# Reshaping an antibody Fv against a Streptomyces recombinase-domain protein

The starting design is an antibody Fv, with heavy (HC) and light (LC) chains: VH: EVQLVQSGAEVKKPGESLKISCKGSGYTFTKYLIGWVRQMPGKGLEWMGMIEPELSYTRYSPSFQGQVTISADKSITTAYLQWSSLKASDTAMYYCARADMKHHALGYDPWGQGTLVTVSS VL: DIVMTQTPLSSPVTLGQPASISCRSSQSLLVFNGINILSWLQQRPGQPPRLLIYKASTRFSGVPDRFSGSGAGTDFTLKISRVEAEDVGVYYCMQTLQVPFTFGGGTKVEIK

Its target is a resolvase/invertase-type recombinase catalytic domain-containing protein from Streptomyces: MKQISIARVAAADRRVRVGRYTLVDPGGDPADRLAETHTLVRRHGWQAPITTFDSTGMTDPAIRPQIARLYGAICRKEIDGIVAVSRIDISAFHSVYGDTLAAIRSRGGFLALVRSETTL

All structures and outcomes here are computed predictions, untested by experiment. Numbering is sequential along each chain, and residues without HC or LC belong to the target.

HC Leu33, Met50 and Tyr57 gather around the target's Met58, with HC Leu33 also meeting Phe93. HC Arg59 forms a salt bridge with Asp25, while LC Val31, Phe32 and Ile37 surround the target's Ile63. Each step mutates the incumbent, the best design so far.

## LC p.Phe32Pro

Would LC p.Phe32Pro loosen the binder's grip? No, its predicted grip tightens, making this the incumbent. Phenylalanine lies across Ile63, Arg64, Pro65 and Ala68, whereas proline touches Ala62. HC Glu54 gains a salt bridge with Arg87, suggesting that the smaller, stiffer residue lets the Fv settle differently.

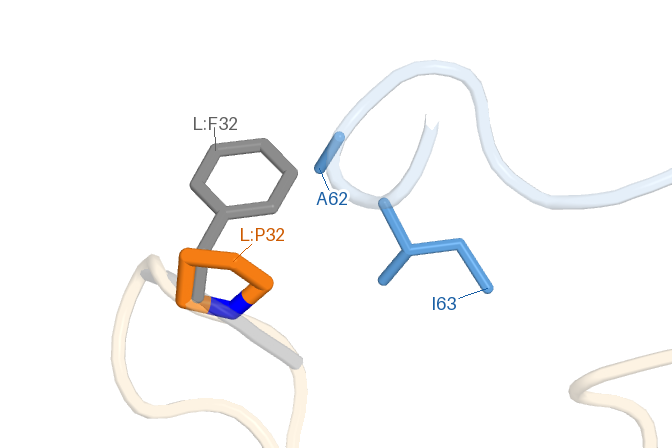
Overlay of LC p.Phe32Pro near Ala62 and Ile63, with the old side chain gray, the new orange and target residues blue. These views use one predicted model apiece and draw its polar contacts as dashes; the text counts only contacts that most of the models share.

## HC p.Met101Pro, HC p.His104Pro, LC p.Val31Leu

Are these mutations a gain or a loss for binding? A large predicted loss, with no reliable placement. In the incumbent, HC Met101 touches Phe93 and Val96 and makes a backbone hydrogen bond to Ser95, HC His104 grazes Asp60, and LC Val31 meets Ile63. Two prolines may distort the heavy-chain loop.

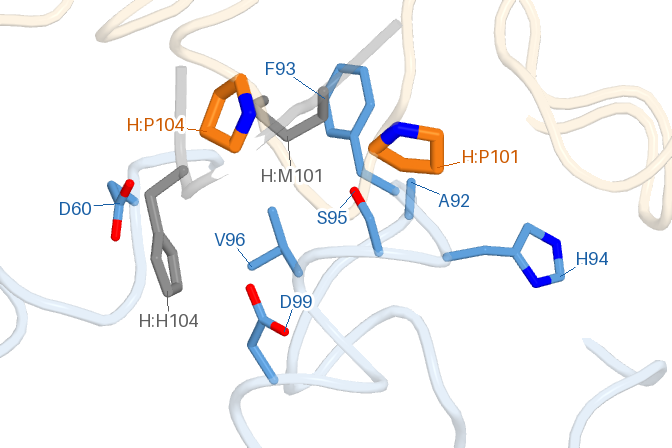
Overlay of HC p.Met101Pro and p.His104Pro near Asp60, Phe93 and Ser95.

## HC p.Leu33Ala, HC p.Leu55Val, LC p.Val99Thr

Is this trio likely to make the binder stickier? No, it is predicted to be far less sticky, and its docking is uncertain. The shorter side chains may withdraw HC Leu33's cover of Ala92 and Phe93, and HC Leu55's of Arg87 and Thr118 through Leu120. Threonine adds polarity where LC Val99 meets Met58.

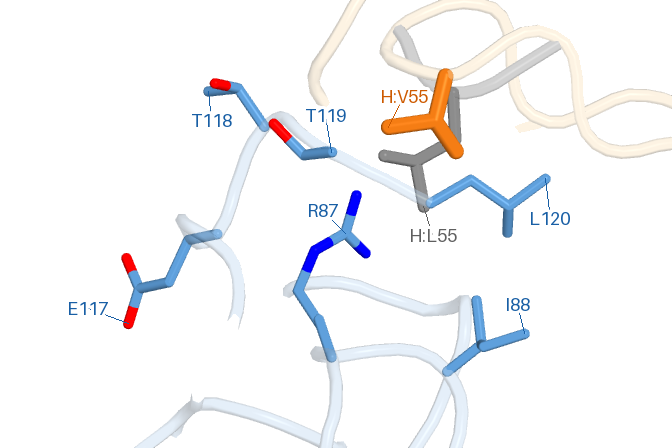
Overlay of HC p.Leu55Val near Arg87 and Leu120.

## HC p.Tyr57Asp, LC p.Val31Glu

Would this double variant lose grip? Yes, its modelled grip loosens greatly, leaving no dependable pose. HC Tyr57 rests against Ile88, Ala92 and Leu120, and LC Val31 against Ile63. Carboxylates probably suit these oily surfaces poorly.

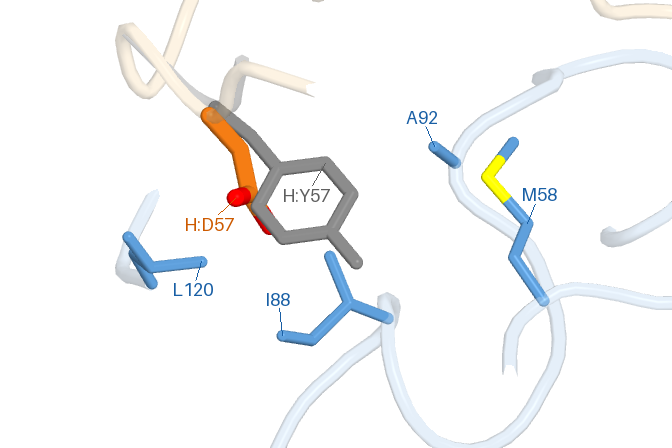
Overlay of HC p.Tyr57Asp near Ile88, Ala92 and Leu120.

## HC p.Glu52Trp, HC p.His104Met, LC p.Leu97His

Does binding gain or lose from these mutations? It is predicted to lose heavily, with no clear fit. Tryptophan cannot keep HC Glu52's salt bridge to Arg87 and may disrupt its hydrogen bond to His94. HC His104 and LC Leu97 only brush the target, but their replacements could also matter.

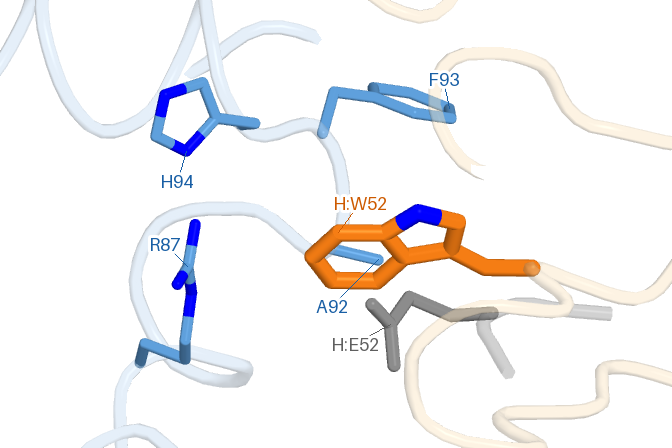
HC p.Glu52Trp beside Arg87 and His94.

## LC p.Leu97His

Is LC p.Leu97His alone likely to make the binder stickier? No, it is computed to be much less sticky, with its position unresolved. The leucine merely skims Thr59, Asp60 and Ile63, so contacts hardly explain this. It may support the loop's shape.

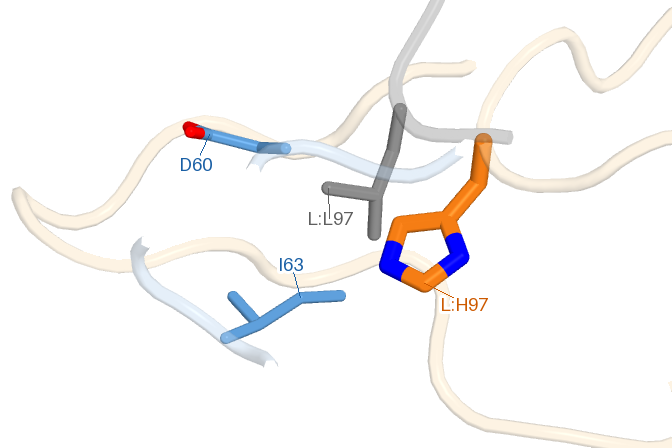
LC p.Leu97His beside Asp60 and Ile63.

## HC p.Tyr57Ile, HC p.His104Gly, LC p.Pro32Phe

Would these mutations cost the binder grip? Yes, predicted grip falls sharply, and no convincing complex emerges. The helpful proline beside Ala62 is undone, the aromatic ring against Ile88 disappears, and glycine may slacken the loop near Asp60. Their effects cannot be separated.

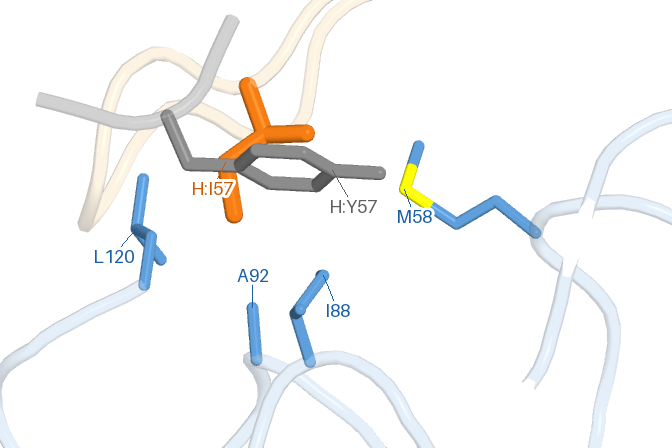
HC p.Tyr57Ile beside Ile88, Ala92 and Leu120.

## HC p.Leu33Gln, HC p.Leu55Arg, HC p.Tyr57Val

Is this combination a gain or a loss? A large computed loss, without a trustworthy pose. Glutamine brings polarity toward Phe93, arginine may repel Arg87, and valine has less reach than tyrosine toward Ile88 and Leu120. Any of them could contribute.

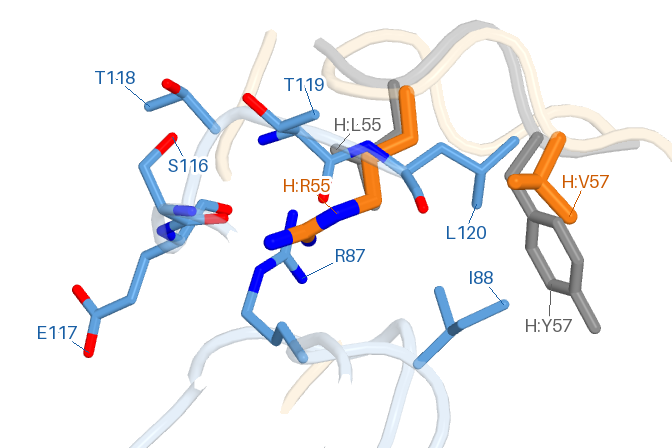
Overlay of HC p.Leu55Arg and p.Tyr57Val near Arg87, Ile88 and Leu120.

## HC p.Glu52Gln, HC p.Tyr57Asp, LC p.Phe101Ile

Is this variant likely to be stickier? No, it is expected to be far less sticky and cannot be placed reliably. Glutamine lacks the charge that pairs with Arg87, aspartate probably sits poorly by Ile88, and isoleucine replaces a ring that grazes Phe93.

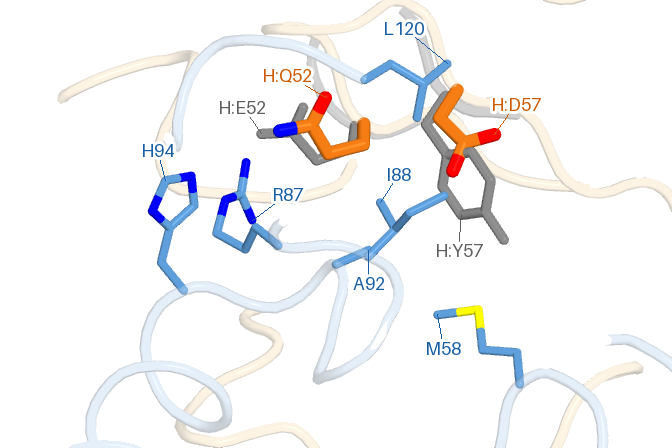
Overlay of HC p.Glu52Gln and p.Tyr57Asp near Arg87, Ile88 and His94.

## HC p.Leu33Phe

Would HC p.Leu33Phe loosen the grip? No, predicted grip stays about the same, and the incumbent remains. The larger ring keeps leucine's contacts with Ala92 and Phe93 and reaches Met58, without evident benefit.

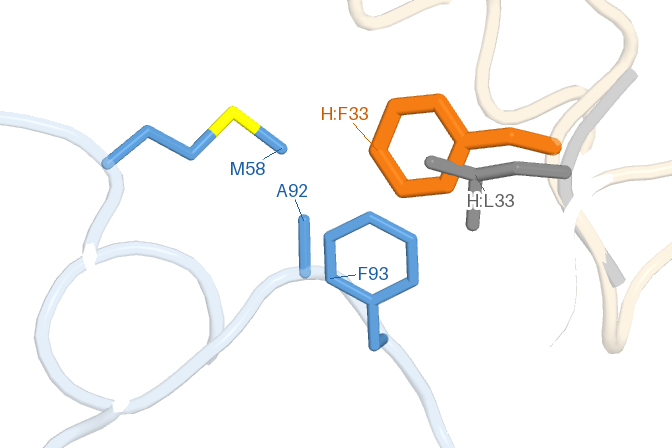
HC p.Leu33Phe beside Met58, Ala92 and Phe93.

## HC p.Leu33Phe, HC p.Met101Leu, HC p.Gly107Tyr

Do these mutations bring a gain or a loss? A predicted gain, and all three carry forward. HC Phe33 again reaches Met58, which HC Arg59 releases. HC Leu101 keeps Phe93 and Val96, adds Asp60 and loses the backbone bond to Ser95. Neither residue at HC 107 steadily touches the target. Since phenylalanine alone changes little, one or both of its companions probably contribute.

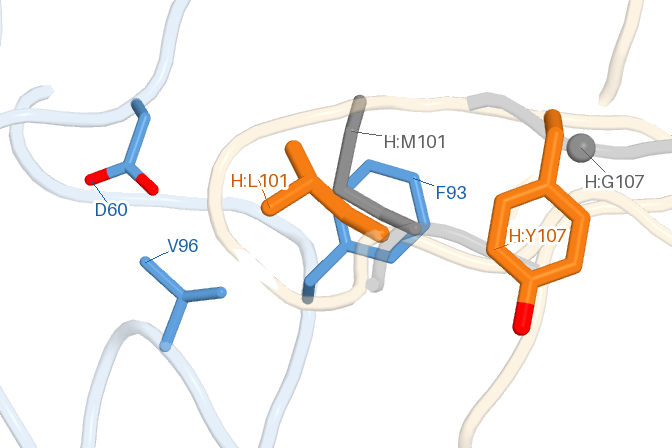
Overlay of HC p.Met101Leu and p.Gly107Tyr with Asp60, Phe93 and Val96.

## HC p.Leu55Asn

Is HC p.Leu55Asn likely to make the binder stickier? No, modelled stickiness drops steeply. Leucine nestles against Arg87 and Thr118 through Leu120, while asparagine only brushes Arg87 and Glu117 through Thr119. HC Glu52 also leaves Ala92, and HC Leu101 leaves Asp60. The target's tail seems to need nonpolar bulk.

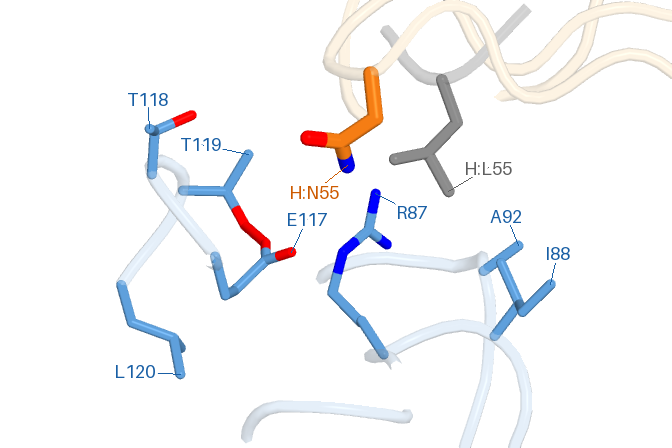
HC p.Leu55Asn beside Arg87 and Glu117 through Leu120.

## HC p.Arg59Tyr

Would the HC p.Arg59Tyr variant lose grip? Yes, its computed grip loosens drastically, with no settled placement. Neutral tyrosine cannot reproduce arginine's salt bridge with Asp25, suggesting that this charge pair is an anchor.

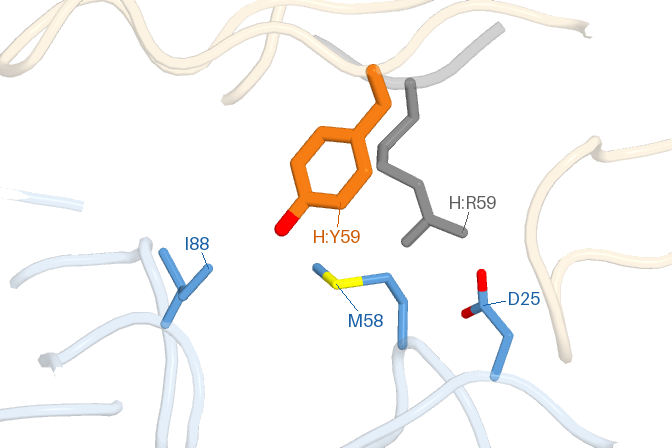
HC p.Arg59Tyr beside Asp25 and Met58.

## HC p.Lys31Thr, LC p.Asn33Trp

Is this pair a gain or a loss? A predicted loss. Threonine keeps lysine's contact with His94, and tryptophan keeps asparagine's with Ile63. HC Leu55 slips off Thr119, but the contacts offer no clear cause.

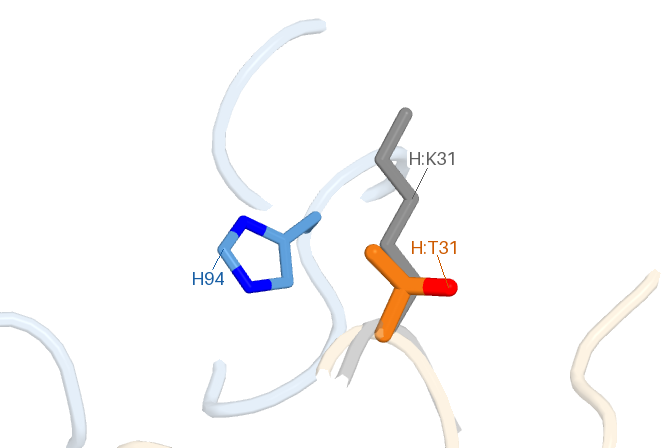
HC p.Lys31Thr beside His94.

## HC p.Phe33Tyr

Is HC p.Phe33Tyr likely to add stickiness? No, the variant is predicted to be far less sticky. Both rings touch Met58, Ala92 and Phe93, although HC Leu55 now loses Thr119 and HC Leu101 loses Asp60. Burying a hydroxyl in this nonpolar patch may be costly.

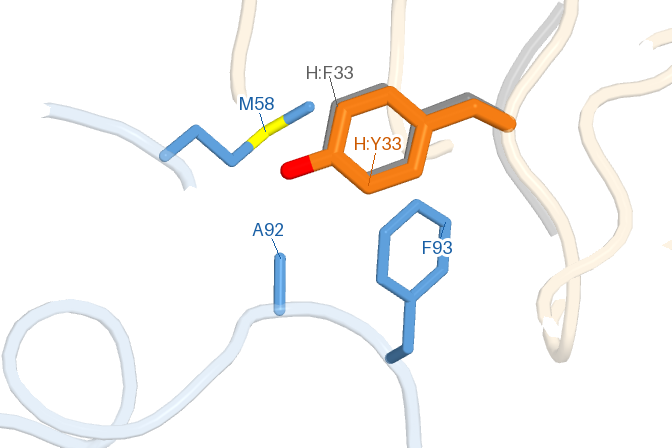
HC p.Phe33Tyr beside Met58, Ala92 and Phe93.

## HC p.Lys102Glu, LC p.Val31Leu

Would this double variant lose grip? No, its modelled grip tightens, and it becomes the incumbent. LC 31 trades Ile63 for Asp60, while HC 102 makes no steady contact before or after. HC Tyr57 and Arg59 gain the target's Met58, HC Glu52 exchanges its Ala92 contact for a hydrogen bond to His94, and HC Leu101 leaves Asp60. The interface seems to resettle, though neither mutation can be credited alone.

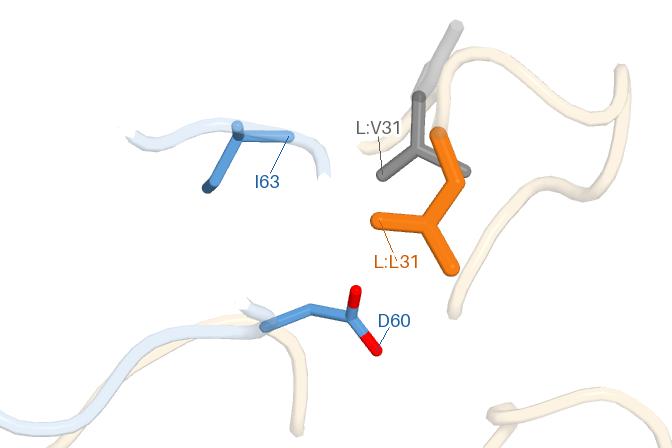
Overlay of LC p.Val31Leu near Asp60 and Ile63.

## HC p.Tyr57Gln

Is HC p.Tyr57Gln a gain or a loss? A large predicted loss, with no credible docking. Tyrosine spans Met58, Ile88, Ala92 and Leu120, a hydrophobic surface that flexible, polar glutamine probably cannot cover as well.

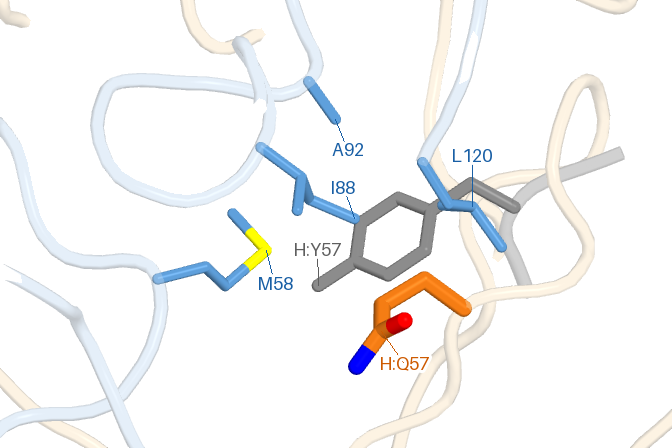
HC p.Tyr57Gln beside Met58, Ile88, Ala92 and Leu120.

## What does this target want from a binder?

The best design combines HC p.Leu33Phe, p.Met101Leu, p.Lys102Glu and p.Gly107Tyr with LC p.Val31Leu and p.Phe32Pro: VH: EVQLVQSGAEVKKPGESLKISCKGSGYTFTKYFIGWVRQMPGKGLEWMGMIEPELSYTRYSPSFQGQVTISADKSITTAYLQWSSLKASDTAMYYCARADLEHHALYYDPWGQGTLVTVSS VL: DIVMTQTPLSSPVTLGQPASISCRSSQSLLLPNGINILSWLQQRPGQPPRLLIYKASTRFSGVPDRFSGSGAGTDFTLKISRVEAEDVGVYYCMQTLQVPFTFGGGTKVEIK

It is predicted to bind far better than the start, with moderate confidence in the modelled interface.

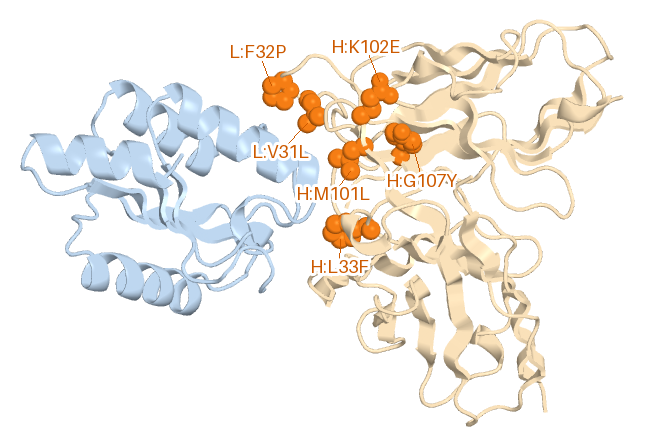
The final complex, with the target pale blue, the binder pale orange and mutated side chains as orange spheres.

The predictions favor hydrophobic cover over Met58, Ile88, Ala92, Phe93 and Leu120. That means tyrosine at HC 57, leucine at HC 55, phenylalanine or leucine at HC 33, and a nonpolar side chain such as leucine at HC 101. Around this core they favor complementary charges, with HC Arg59 facing the target's Asp25, and HC Glu52 and Glu54 facing its Arg87.

They also favor proline at LC 32 and retaining leucine at LC 97. The accepted mutations at HC 101, 102 and 107 and LC 31 are supported only in combination.

The predictions argue against asparagine at HC 55, glutamine at HC 57, tyrosine at HC 33 or 59, and histidine at LC 97, each very costly alone. Shortened core side chains and prolines at HC 101 and 104 also look risky, though they appear only alongside other mutations.